# Designing a minibinder against a Desulfonema PhoP regulatory network protein

The binder covers a patch of its target where exposed hydrophobic loops lie beside a helical face rich in lysine and arginine. The target is a PhoP regulatory network protein domain-containing protein from Desulfonema, possibly a single domain of it. All structures and binding effects described here come from prediction, not from the laboratory.

Target sequence: MIIINSKPIGKGIERECYIHPMESNKIIKISSLAPNIQSKREISYYKKLQKRKKMKWNHIPKFYGEVSTNLGAGFITELILDFDGKISKHFSLYIKQNGISVYSKQLEELKNYFINEKVIFNYDMSPKNLLLRRTNESESELVLIDGLGDIVFIEMLNYFKYFLKNKILRRWSRFEQNMYLDYG

Starting binder sequence: MTKEERIAKLKEAIKAVEAAEKIVKELGLDLSKDPPYRAIIDGHIIQLEKDPDDPSSVAVIILDKKGEILVDMSLSDALKFIKKMLEEAENE

Predicted complex (target, then binder):
């Protein structure tokens, strides 16, 4: 059991994020609401991805498993840091400051990652679910930190390969449209 | 989720998909164009859009009254698949 004595570095309605007390490059996500069906589905999807032979972790945080803590059950992921050691900021902040078009390359790379690696994200993904990781002074990449996987009641057939690609493309189009409406 | 809750949600989904099919037929929607069509019927958001890899195919996305995704699949497959799921659930 891990003992957490620090303040959270992030708070949501359903989860709190803490820097791992023993490993400064990891975070622990703890559910504040029960039952937390979204967290269970997200953990299950992380485990599925982790079993892939050639999994790329450059656009989602690495997953290190479930954990018991003094604050409750949670799971461990990578802490997303810029090249200079600072915690990467939400993409929504960057596009509010600089506009969306500045990040066209990063957005295209993220879209291609989801399609090529067959990684699905929630229908309601938004720029608040993304961090911009600065990899050097002039380069950066997007990382999806919340809303990984799929939460749909009726979809048994939708997990076949060609249905998944079409679903990713439709969800990406929705993400883009809403991003331009909200930040454009 | 209980058996009764699952059956109720499946019936809810069938009604919403039937409403979506009626929208396509009555309005003569041309979903080959880019903008998706949205309607609100009995508290459900029904969204219709073309599939990116099959422009002759229409996807239906249905959000329930809580805003959760009830259905996200090809419109042409939806009733057959959901009715089969309902039959299986009722016969458990």
């Amino acid at each position: 059991m891990i003992i957490i004595n620090s303040k959270p570095i992030g708070k949501g309605i359903e989860r709190e994020c803490y820097i791992h007390p023993m490993e400064s490059n990891k975070i622990i996500k703890i559910s504040s609401l029960a039952p937390n069906i979204q967290s269970k589905r997200e953990i299950s999807y992380y485990k599925k991805l982790q079993k892939r032979k050639k999994m790329k972790w450059n656009h989602i945080p690495k997953f290190y498993g479930e954990v018991s803590t003094n604050l409750g059950a949670g799971f461990i992921t990578e802490l997303i840091l810029d090249f200079d050691g600072k915690i990467s900021k939400h993409f929504s902040l960057y596009i509010k400051q600089n506009g969306i078009s500045v990040y066209s390359k990063q957005l295209e790379e993220l879209k291609n990652y989801f399609i090529n690696e067959k990684v699905i994200f929630n229908y309601d993904m938004s720029p608040k679910n993304l961090l911009l990781r600065r990899t050097n002074e002039s380069e950066s990449e997007l990382v999806l930190i919340d809303g990984l996987g799929d939460i749909v009641f009726i979809e048994m057939l939708n997990y076949f390969k060609y249905f998944l690609k079409n679903k990713i493309l439709r969800r990406w189009s929705r993400f883009e449209q809403n991003m331009y409406l909200d930040y454009g | 989720m209980t058996k009764e809750e699952r059956i109720a949600k499946l019936k809810e989904a069938i009604k919403a998909v039937e409403a979506a099919e009626k929208i396509v037929k009555e309005l003569g929607l041309d979903l080959s164009k880019d903008p998706p069509y949205r309607a609100i019927i009995d508290g459900h958001i029904i969204q219709l859009e073309k599939d990116p890899d099959d422009p002759s195919s229409v996807a239906v996305i249905i959000l329930d009254k809580k805003g959760e995704i009830l259905v996200d699949m090809s419109l042409s497959d939806a009733l057959k698949f959901i009715k089969k799921m309902l039959e299986e659930a009722e016969n458990e």

The loops present Tyr123, Val152, Phe153 and Ile154, and the helical face presents Lys167, Arg170 and Arg171. The binder has 92 residues, so every higher number belongs to the target. Each variant is built on and compared with the reference, the best design so far.

## The sheet and the target's loops

The first variant has tryptophan in place of Leu10, aspartate in place of Lys50 and tyrosine in place of Ile61. Leu10, in the first helix, rests on the target's Phe153 and Ile154. In the sheet, Lys50 grazes Arg170 and Ile61 meets Tyr123. These mutations compromise predicted affinity, and no reliable complex emerges. Two larger rings may crowd the interface, although the three effects cannot be separated.

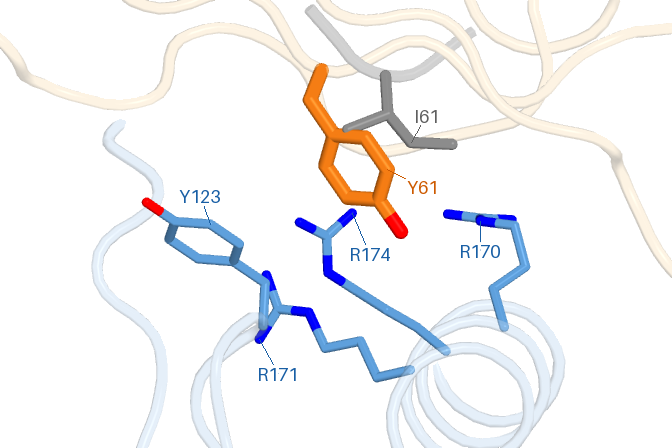
Tyrosine in place of Ile61 near Tyr123 and Arg170, with the old side chain gray, the new one orange and target residues blue. Throughout, dashed lines are the polar contacts of just the one model drawn; only those that persist from model to model count as bonds in the text.

Loop residue Ile69 lies against the target's Tyr123 and Val152 and pairs its backbone with Phe153. Were the binder to take on leucine in place of Ile69, the predicted result would be a loss of binding. The placement becomes uncertain, suggesting sensitivity to side-chain shape in this background.

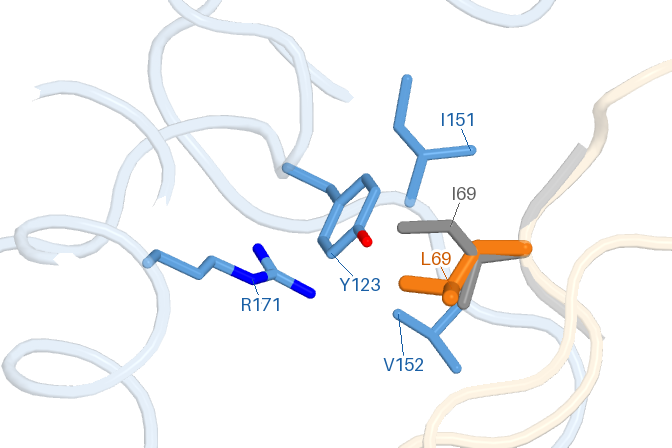
Leucine in place of Ile69, overlaid on the reference pose near Tyr123 and Val152.

The next variant combines glutamate in place of both Gln47 and Asp72, serine in place of Met73 and alanine in place of Phe81. Gln47 hydrogen-bonds to Tyr123, and Asp72 forms salt bridges with Arg170 and Arg171. Met73 brushes Ile154, while Phe81, in the second helix, covers Ile154 and Met156. Predicted affinity declines from the reference, with no dependable pose. Lost hydrophobic surface or an overlong acid could be responsible.

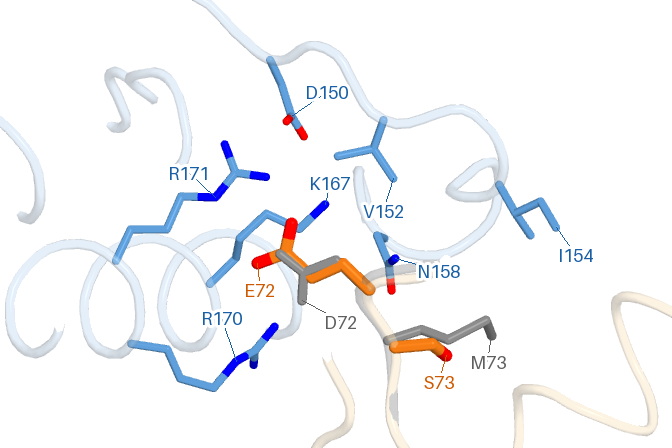
Glutamate in place of Asp72 and serine in place of Met73, overlaid on the reference pose near Ile154, Arg170 and Arg171.

Another variant alters the same contacts with Tyr123 and the hydrophobic loop, using asparagine in place of Gln47, leucine in place of Ile69, alanine in place of Met73 and methionine in place of Phe81. In silico, this set should lower affinity. The binder finds no convincing position, as with Leu69 alone, so the other mutations need not be at fault.

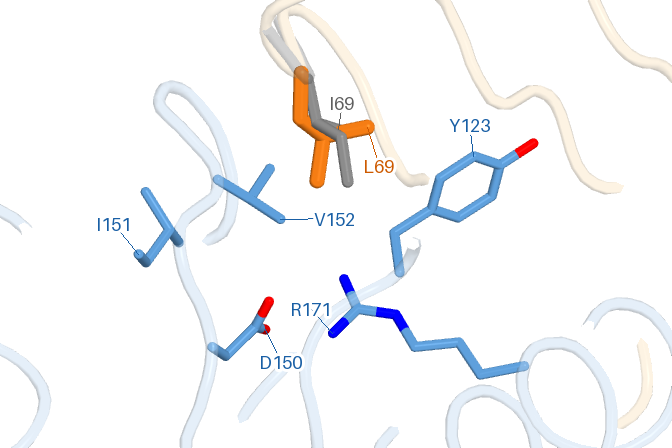
Leucine in place of Ile69, overlaid on the reference pose beside Tyr123, Ile151 and Val152.

Leu70, on the fourth strand, leans on the target's Phe153 and pairs its backbone with Ile154, while Lys50 and Met85 lightly touch Arg170 and Ile154, respectively. Checked in silico, arginine in place of both Lys50 and Leu70, with leucine in place of Met85, looks like a downgrade. The pose is unresolved, perhaps because Arg70 brings charge to a hydrophobic contact near basic target residues.

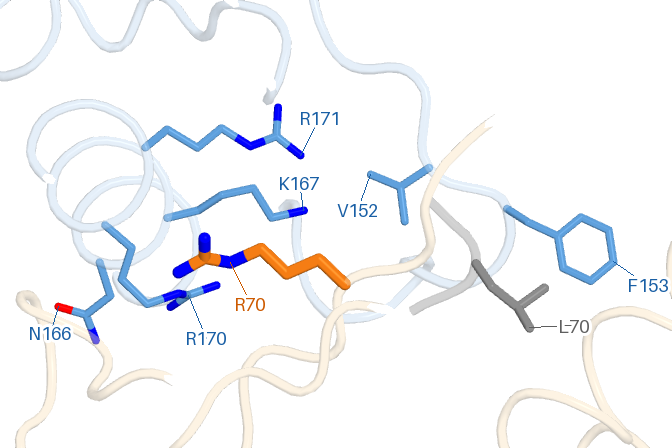
Arginine in place of Leu70, overlaid on the reference pose near Phe153 and Lys167.

## The fourth strand and its neighbors

Leucine in place of Ile69, against Tyr123 and Val152, is now paired with lysine in place of Ser74, which has no steady target contact. Given this pair, the model would expect improved binding, and the variant becomes the reference. Leu69 keeps the old contacts, and Lys74 makes a backbone hydrogen bond to the target's Tyr159. Elsewhere, Glu49 gains a salt bridge to Arg174, while Gln47 and Ile61 leave Tyr123. Since Leu69 alone fares worse, Lys74 makes the difference here, possibly by anchoring the end of the strand.

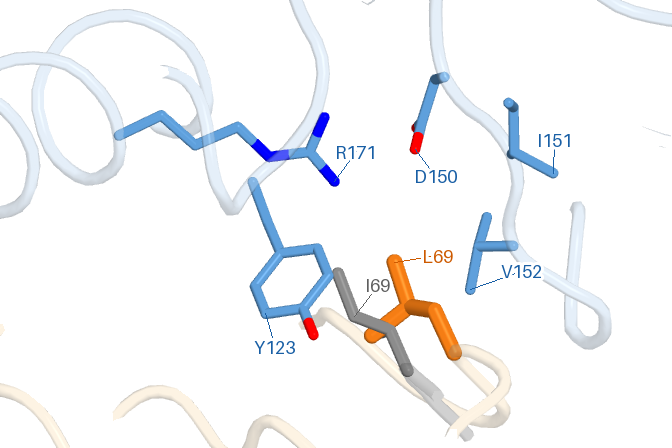
Leucine in place of Ile69 beside Tyr123, Val152 and Arg171.

The following variant has glutamate in place of Arg38, lysine in place of Ala59 and isoleucine in place of Leu69. Arg38 has no steady partner, Ala59 sits against Arg170, and Leu69 meets Tyr123 and Val152. The mutations severely compromise predicted affinity and leave no trustworthy pose. Lys59 is a plausible cause, as it brings bulk and positive charge up against an arginine.

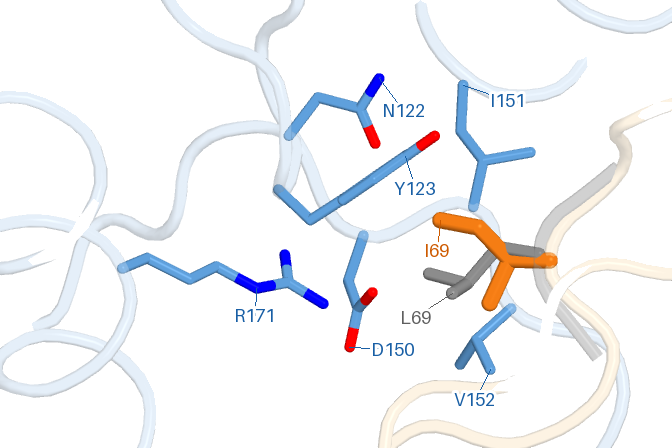
Isoleucine in place of Leu69, overlaid on the reference pose near Tyr123 and Val152.

Pro36 skims the target's Gln177, Asp72 bridges Arg170 and Arg171, and Phe81 now lies on Met156 and Tyr159. Were the binder to take on alanine in place of Pro36, serine in place of Asp72 and tyrosine in place of Phe81, a large loss of binding would be expected. No clear complex forms. Serine cannot balance the two arginines, a likely but unisolated cause.

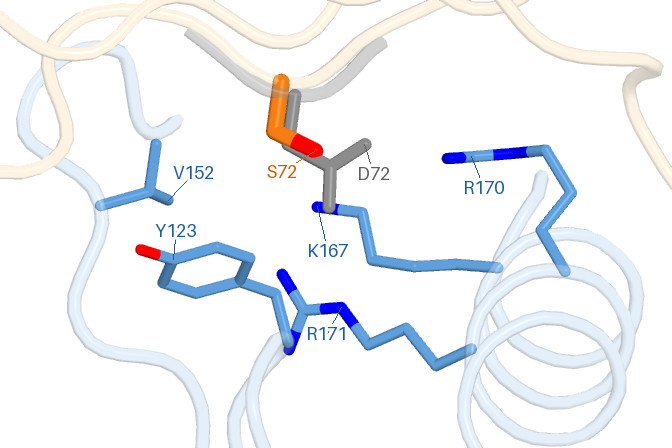
Serine in place of Asp72, overlaid on the reference pose near Arg170 and Arg171.

With asparagine in place of Leu69, the residue between Tyr123 and Val152, predicted affinity falls far below the reference. The binder loses its defined placement. Asparagine is close to leucine in size but polar, so this site probably needs a hydrophobic group.

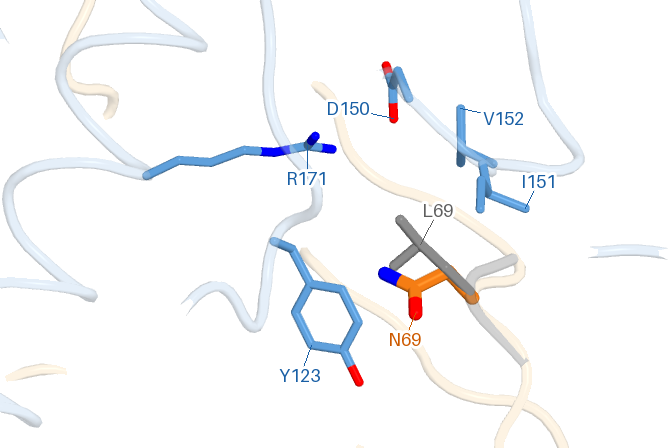
Asparagine in place of Leu69, overlaid on the reference pose near Tyr123 and Val152.

A broader variant carries glutamate in place of Lys50, phenylalanine in place of Leu69, threonine in place of Leu70 and leucine in place of Phe81. The first position grazes Arg170, and the others cover Tyr123, Val152, Phe153, Met156 and Tyr159. In silico, the combination should sharply lower affinity. Its pose is unreliable, perhaps because three hydrophobic contacts are reshaped at once.

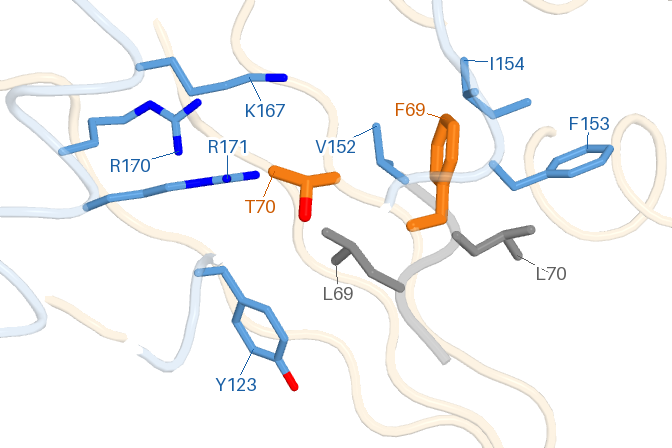
Phenylalanine in place of Leu69 and threonine in place of Leu70, overlaid on the reference pose near Tyr123 and Phe153.

## The sheet beside Arg170 and Phe153

Ile61, on the third strand, now only brushes the target's Arg170 and Arg174. Checked in silico, valine in place of Ile61 looks like an upgrade, and it enters the reference. Valine keeps those light contacts, while Pro52 gains packing against Asn166 and Lys74 against Phe163. The smaller side chain may let the binder settle closer to the helical face.

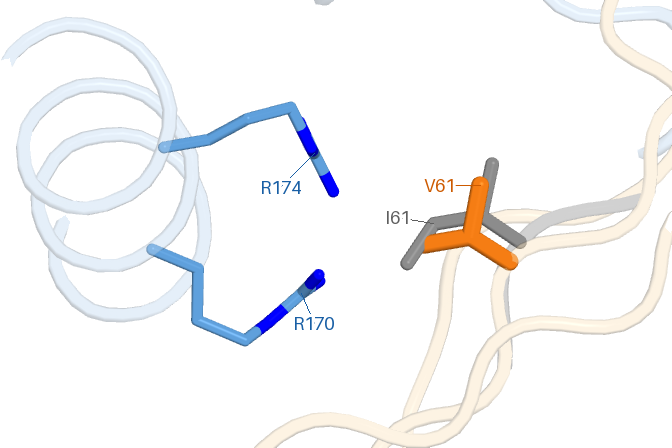
Valine in place of Ile61 beside Arg170 and Arg174.

The next variant has asparagine in place of Gln47, glycine in place of Ser57 and isoleucine in place of Leu70. Gln47 skims Arg174, loop residue Ser57 has no steady partner, and Leu70 rests on Phe153. Given these mutations, the model would expect greatly diminished binding. No secure pose remains to explain the loss, although glycine could loosen the loop.

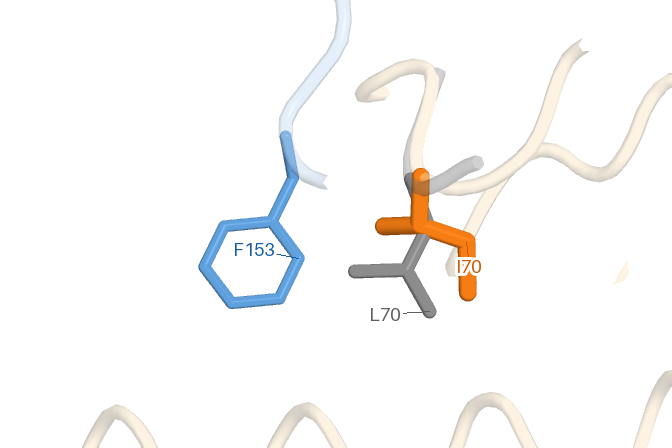
Isoleucine in place of Leu70 beside Phe153.

Isoleucine in place of Leu70, on Phe153, is also combined with alanine in place of Pro36, which grazes Gln177, and valine in place of Ile45, which has no steady target contact. These mutations boost predicted affinity, and all three are carried forward. Ile70 preserves both the packing and the backbone bond to Ile154, while Ala36 and Val45 make no lasting contact. The contacts do not explain the gain, but isoleucine is evidently acceptable here.

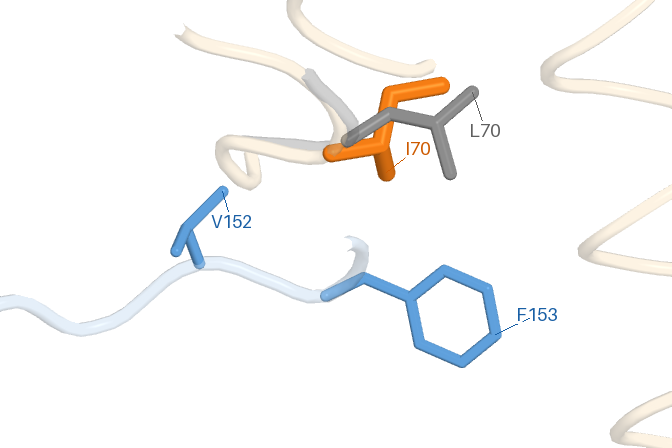
Isoleucine in place of Leu70 beside Val152 and Phe153.

Ala59 faces Arg170, Ile70 covers Phe153, and Asp72 engages Lys167, Arg170 and Arg171. Were the binder to take on glutamate in place of Ala59, serine in place of Ile70 and leucine in place of Asp72, the predicted result would be a severe loss of binding. The pose becomes indeterminate, plausibly because the strand gives up both a hydrophobic contact and its salt bridges.

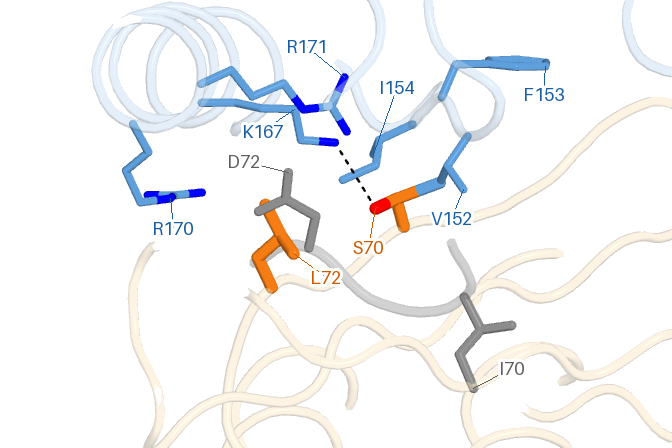
Leucine in place of Asp72 and serine in place of Ile70 near Phe153, Arg170 and Arg171.

## The edges of the interface

Another variant carries arginine in place of Lys50, leucine in place of Lys74 and glutamate in place of Ile82. The old residues respectively graze Arg170, bond to Tyr159 and pack against Ile154. Predicted affinity declines steeply from the reference. Arg50 and Glu82 hold no steady contact, and Leu74 only brushes Asn166 and Arg170. Losing the attachments to Tyr159 and Ile154 probably outweighs new packing by Arg6 on Phe153 and Met85 on Met156.

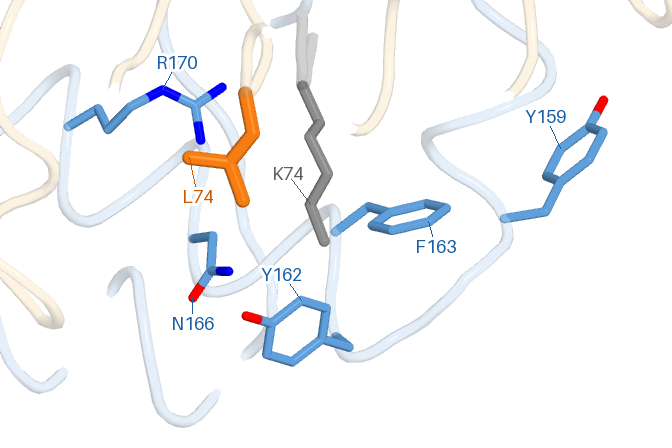
Leucine in place of Lys74 near Tyr159, Phe163, Asn166 and Arg170.

Pro35 and Gln47 lightly touch the target's Gln177 and Arg174, respectively. In silico, asparagine in place of both should lower affinity. Asn35 has no steady contact, Asn47 merely grazes Tyr123, and Gly67 loses a backbone hydrogen bond to that tyrosine. The loss may reflect a bond surrendered without replacement.

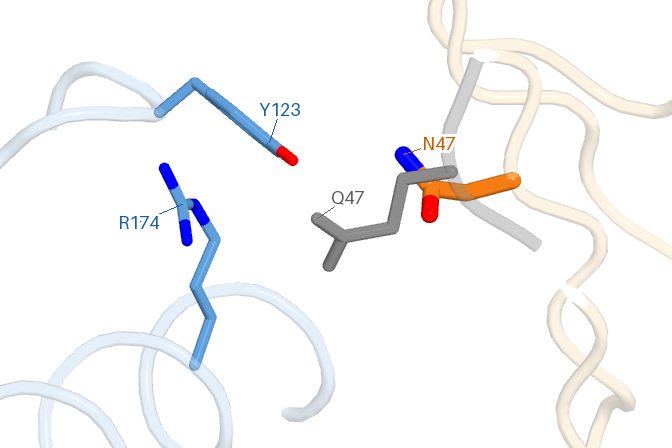
Asparagine in place of Gln47 near Tyr123 and Arg174.

The same two mutations are then joined by phenylalanine in place of Leu31 and asparagine in place of Asp34, loop positions without steady target contacts. Checked in silico, the four together look like an upgrade, and they become the reference. Asn47 now hydrogen-bonds to Tyr123, Val61 packs against it, and Asn35 skims Ser173, although the Gly67 bond and the salt bridge from Glu49 to Arg174 are lost. Phe31 and Asn34 still hold no target contact, so one or both presumably act through the binder's own shape.

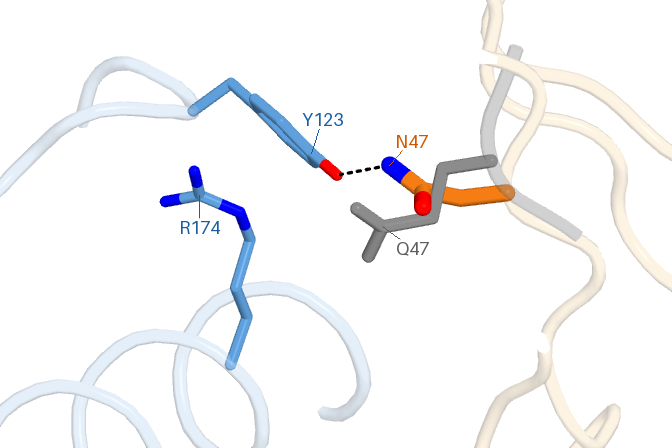
Asparagine in place of Gln47 beside Tyr123 and Arg174.

A further variant has glutamine in place of Asn47, leucine in place of Ile70, serine in place of Lys74 and asparagine in place of Asp77. Asn47 bonds to Tyr123 and Ile70 covers Phe153. Lys74 and Asp77 both bond to Tyr159, and Lys74 also lies on Phe163. Given this set, the model would expect much weaker binding, and it finds no credible pose. Ser74 beside Leu69 recreates an earlier unfavorable pairing, though the other mutations may contribute.

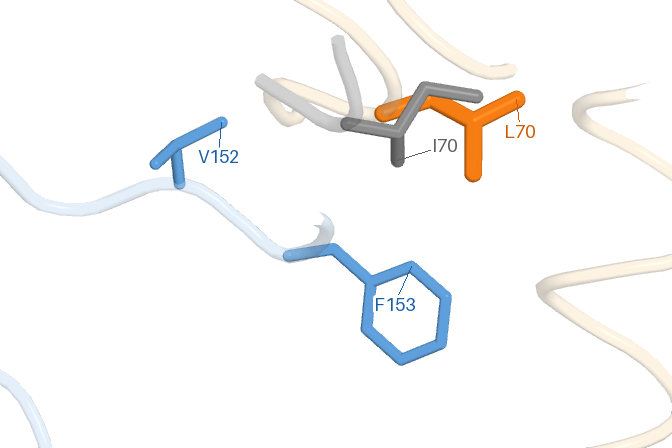
Leucine in place of Ile70, overlaid on the reference pose near Val152 and Phe153.

## What the target asks of a binder

The best design is the reference that acquired Phe31, Asn34, Asn35 and Asn47. It also carries Ala36, Val45, Val61, Leu69, Ile70 and Lys74. Its interface is confidently modelled, and its predicted binding is far better than that of the starting design.

Final binder sequence: MTKEERIAKLKEAIKAVEAAEKIVKELGLDFSKNNAYRAIIDGHVINLEKDPDDPSSVAVVILDKKGELIVDMKLSDALKFIKKMLEEAENE

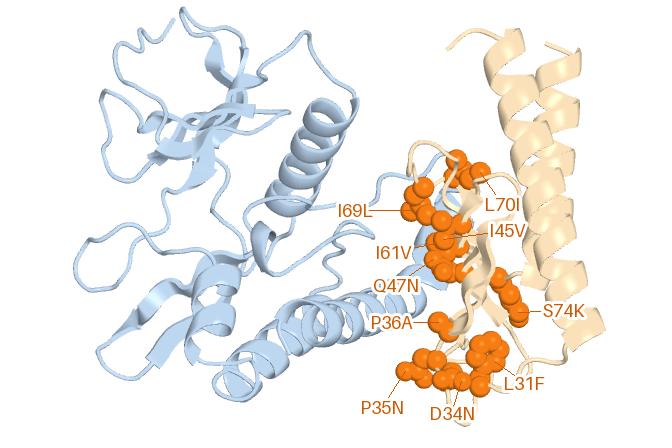
The final complex, with the target pale blue, the binder pale orange and side chains that differ from the start as orange spheres.

The predictions favor aliphatic residues at binder positions 69 and 70, pairing their backbones with the target's Phe153 and Ile154 while covering Tyr123, Val152 and Phe153. Hydrophobic Phe81, Ile82 and Met85 extend this cover over Ile154, Met156 and Tyr159. On the basic face, the favored design sets Asp72 against Arg170 and Arg171, Glu49 against Arg170, and small side chains at 59 and 61. Lys74 and Asp77 hold Tyr159, while Asn47 bonds to Tyr123 when the loop mutations accompany it.

The predictions argue against a polar residue at 69. Less directly, because the mutations came in groups, they also disfavor polar residues at 70 or 82, long charged ones at 59, and replacement of Asp72, Lys74 or Phe81. Conservative mutations are best judged in context, since Leu69, Ile70 and Asn47 each appear in both improved and weakened predictions.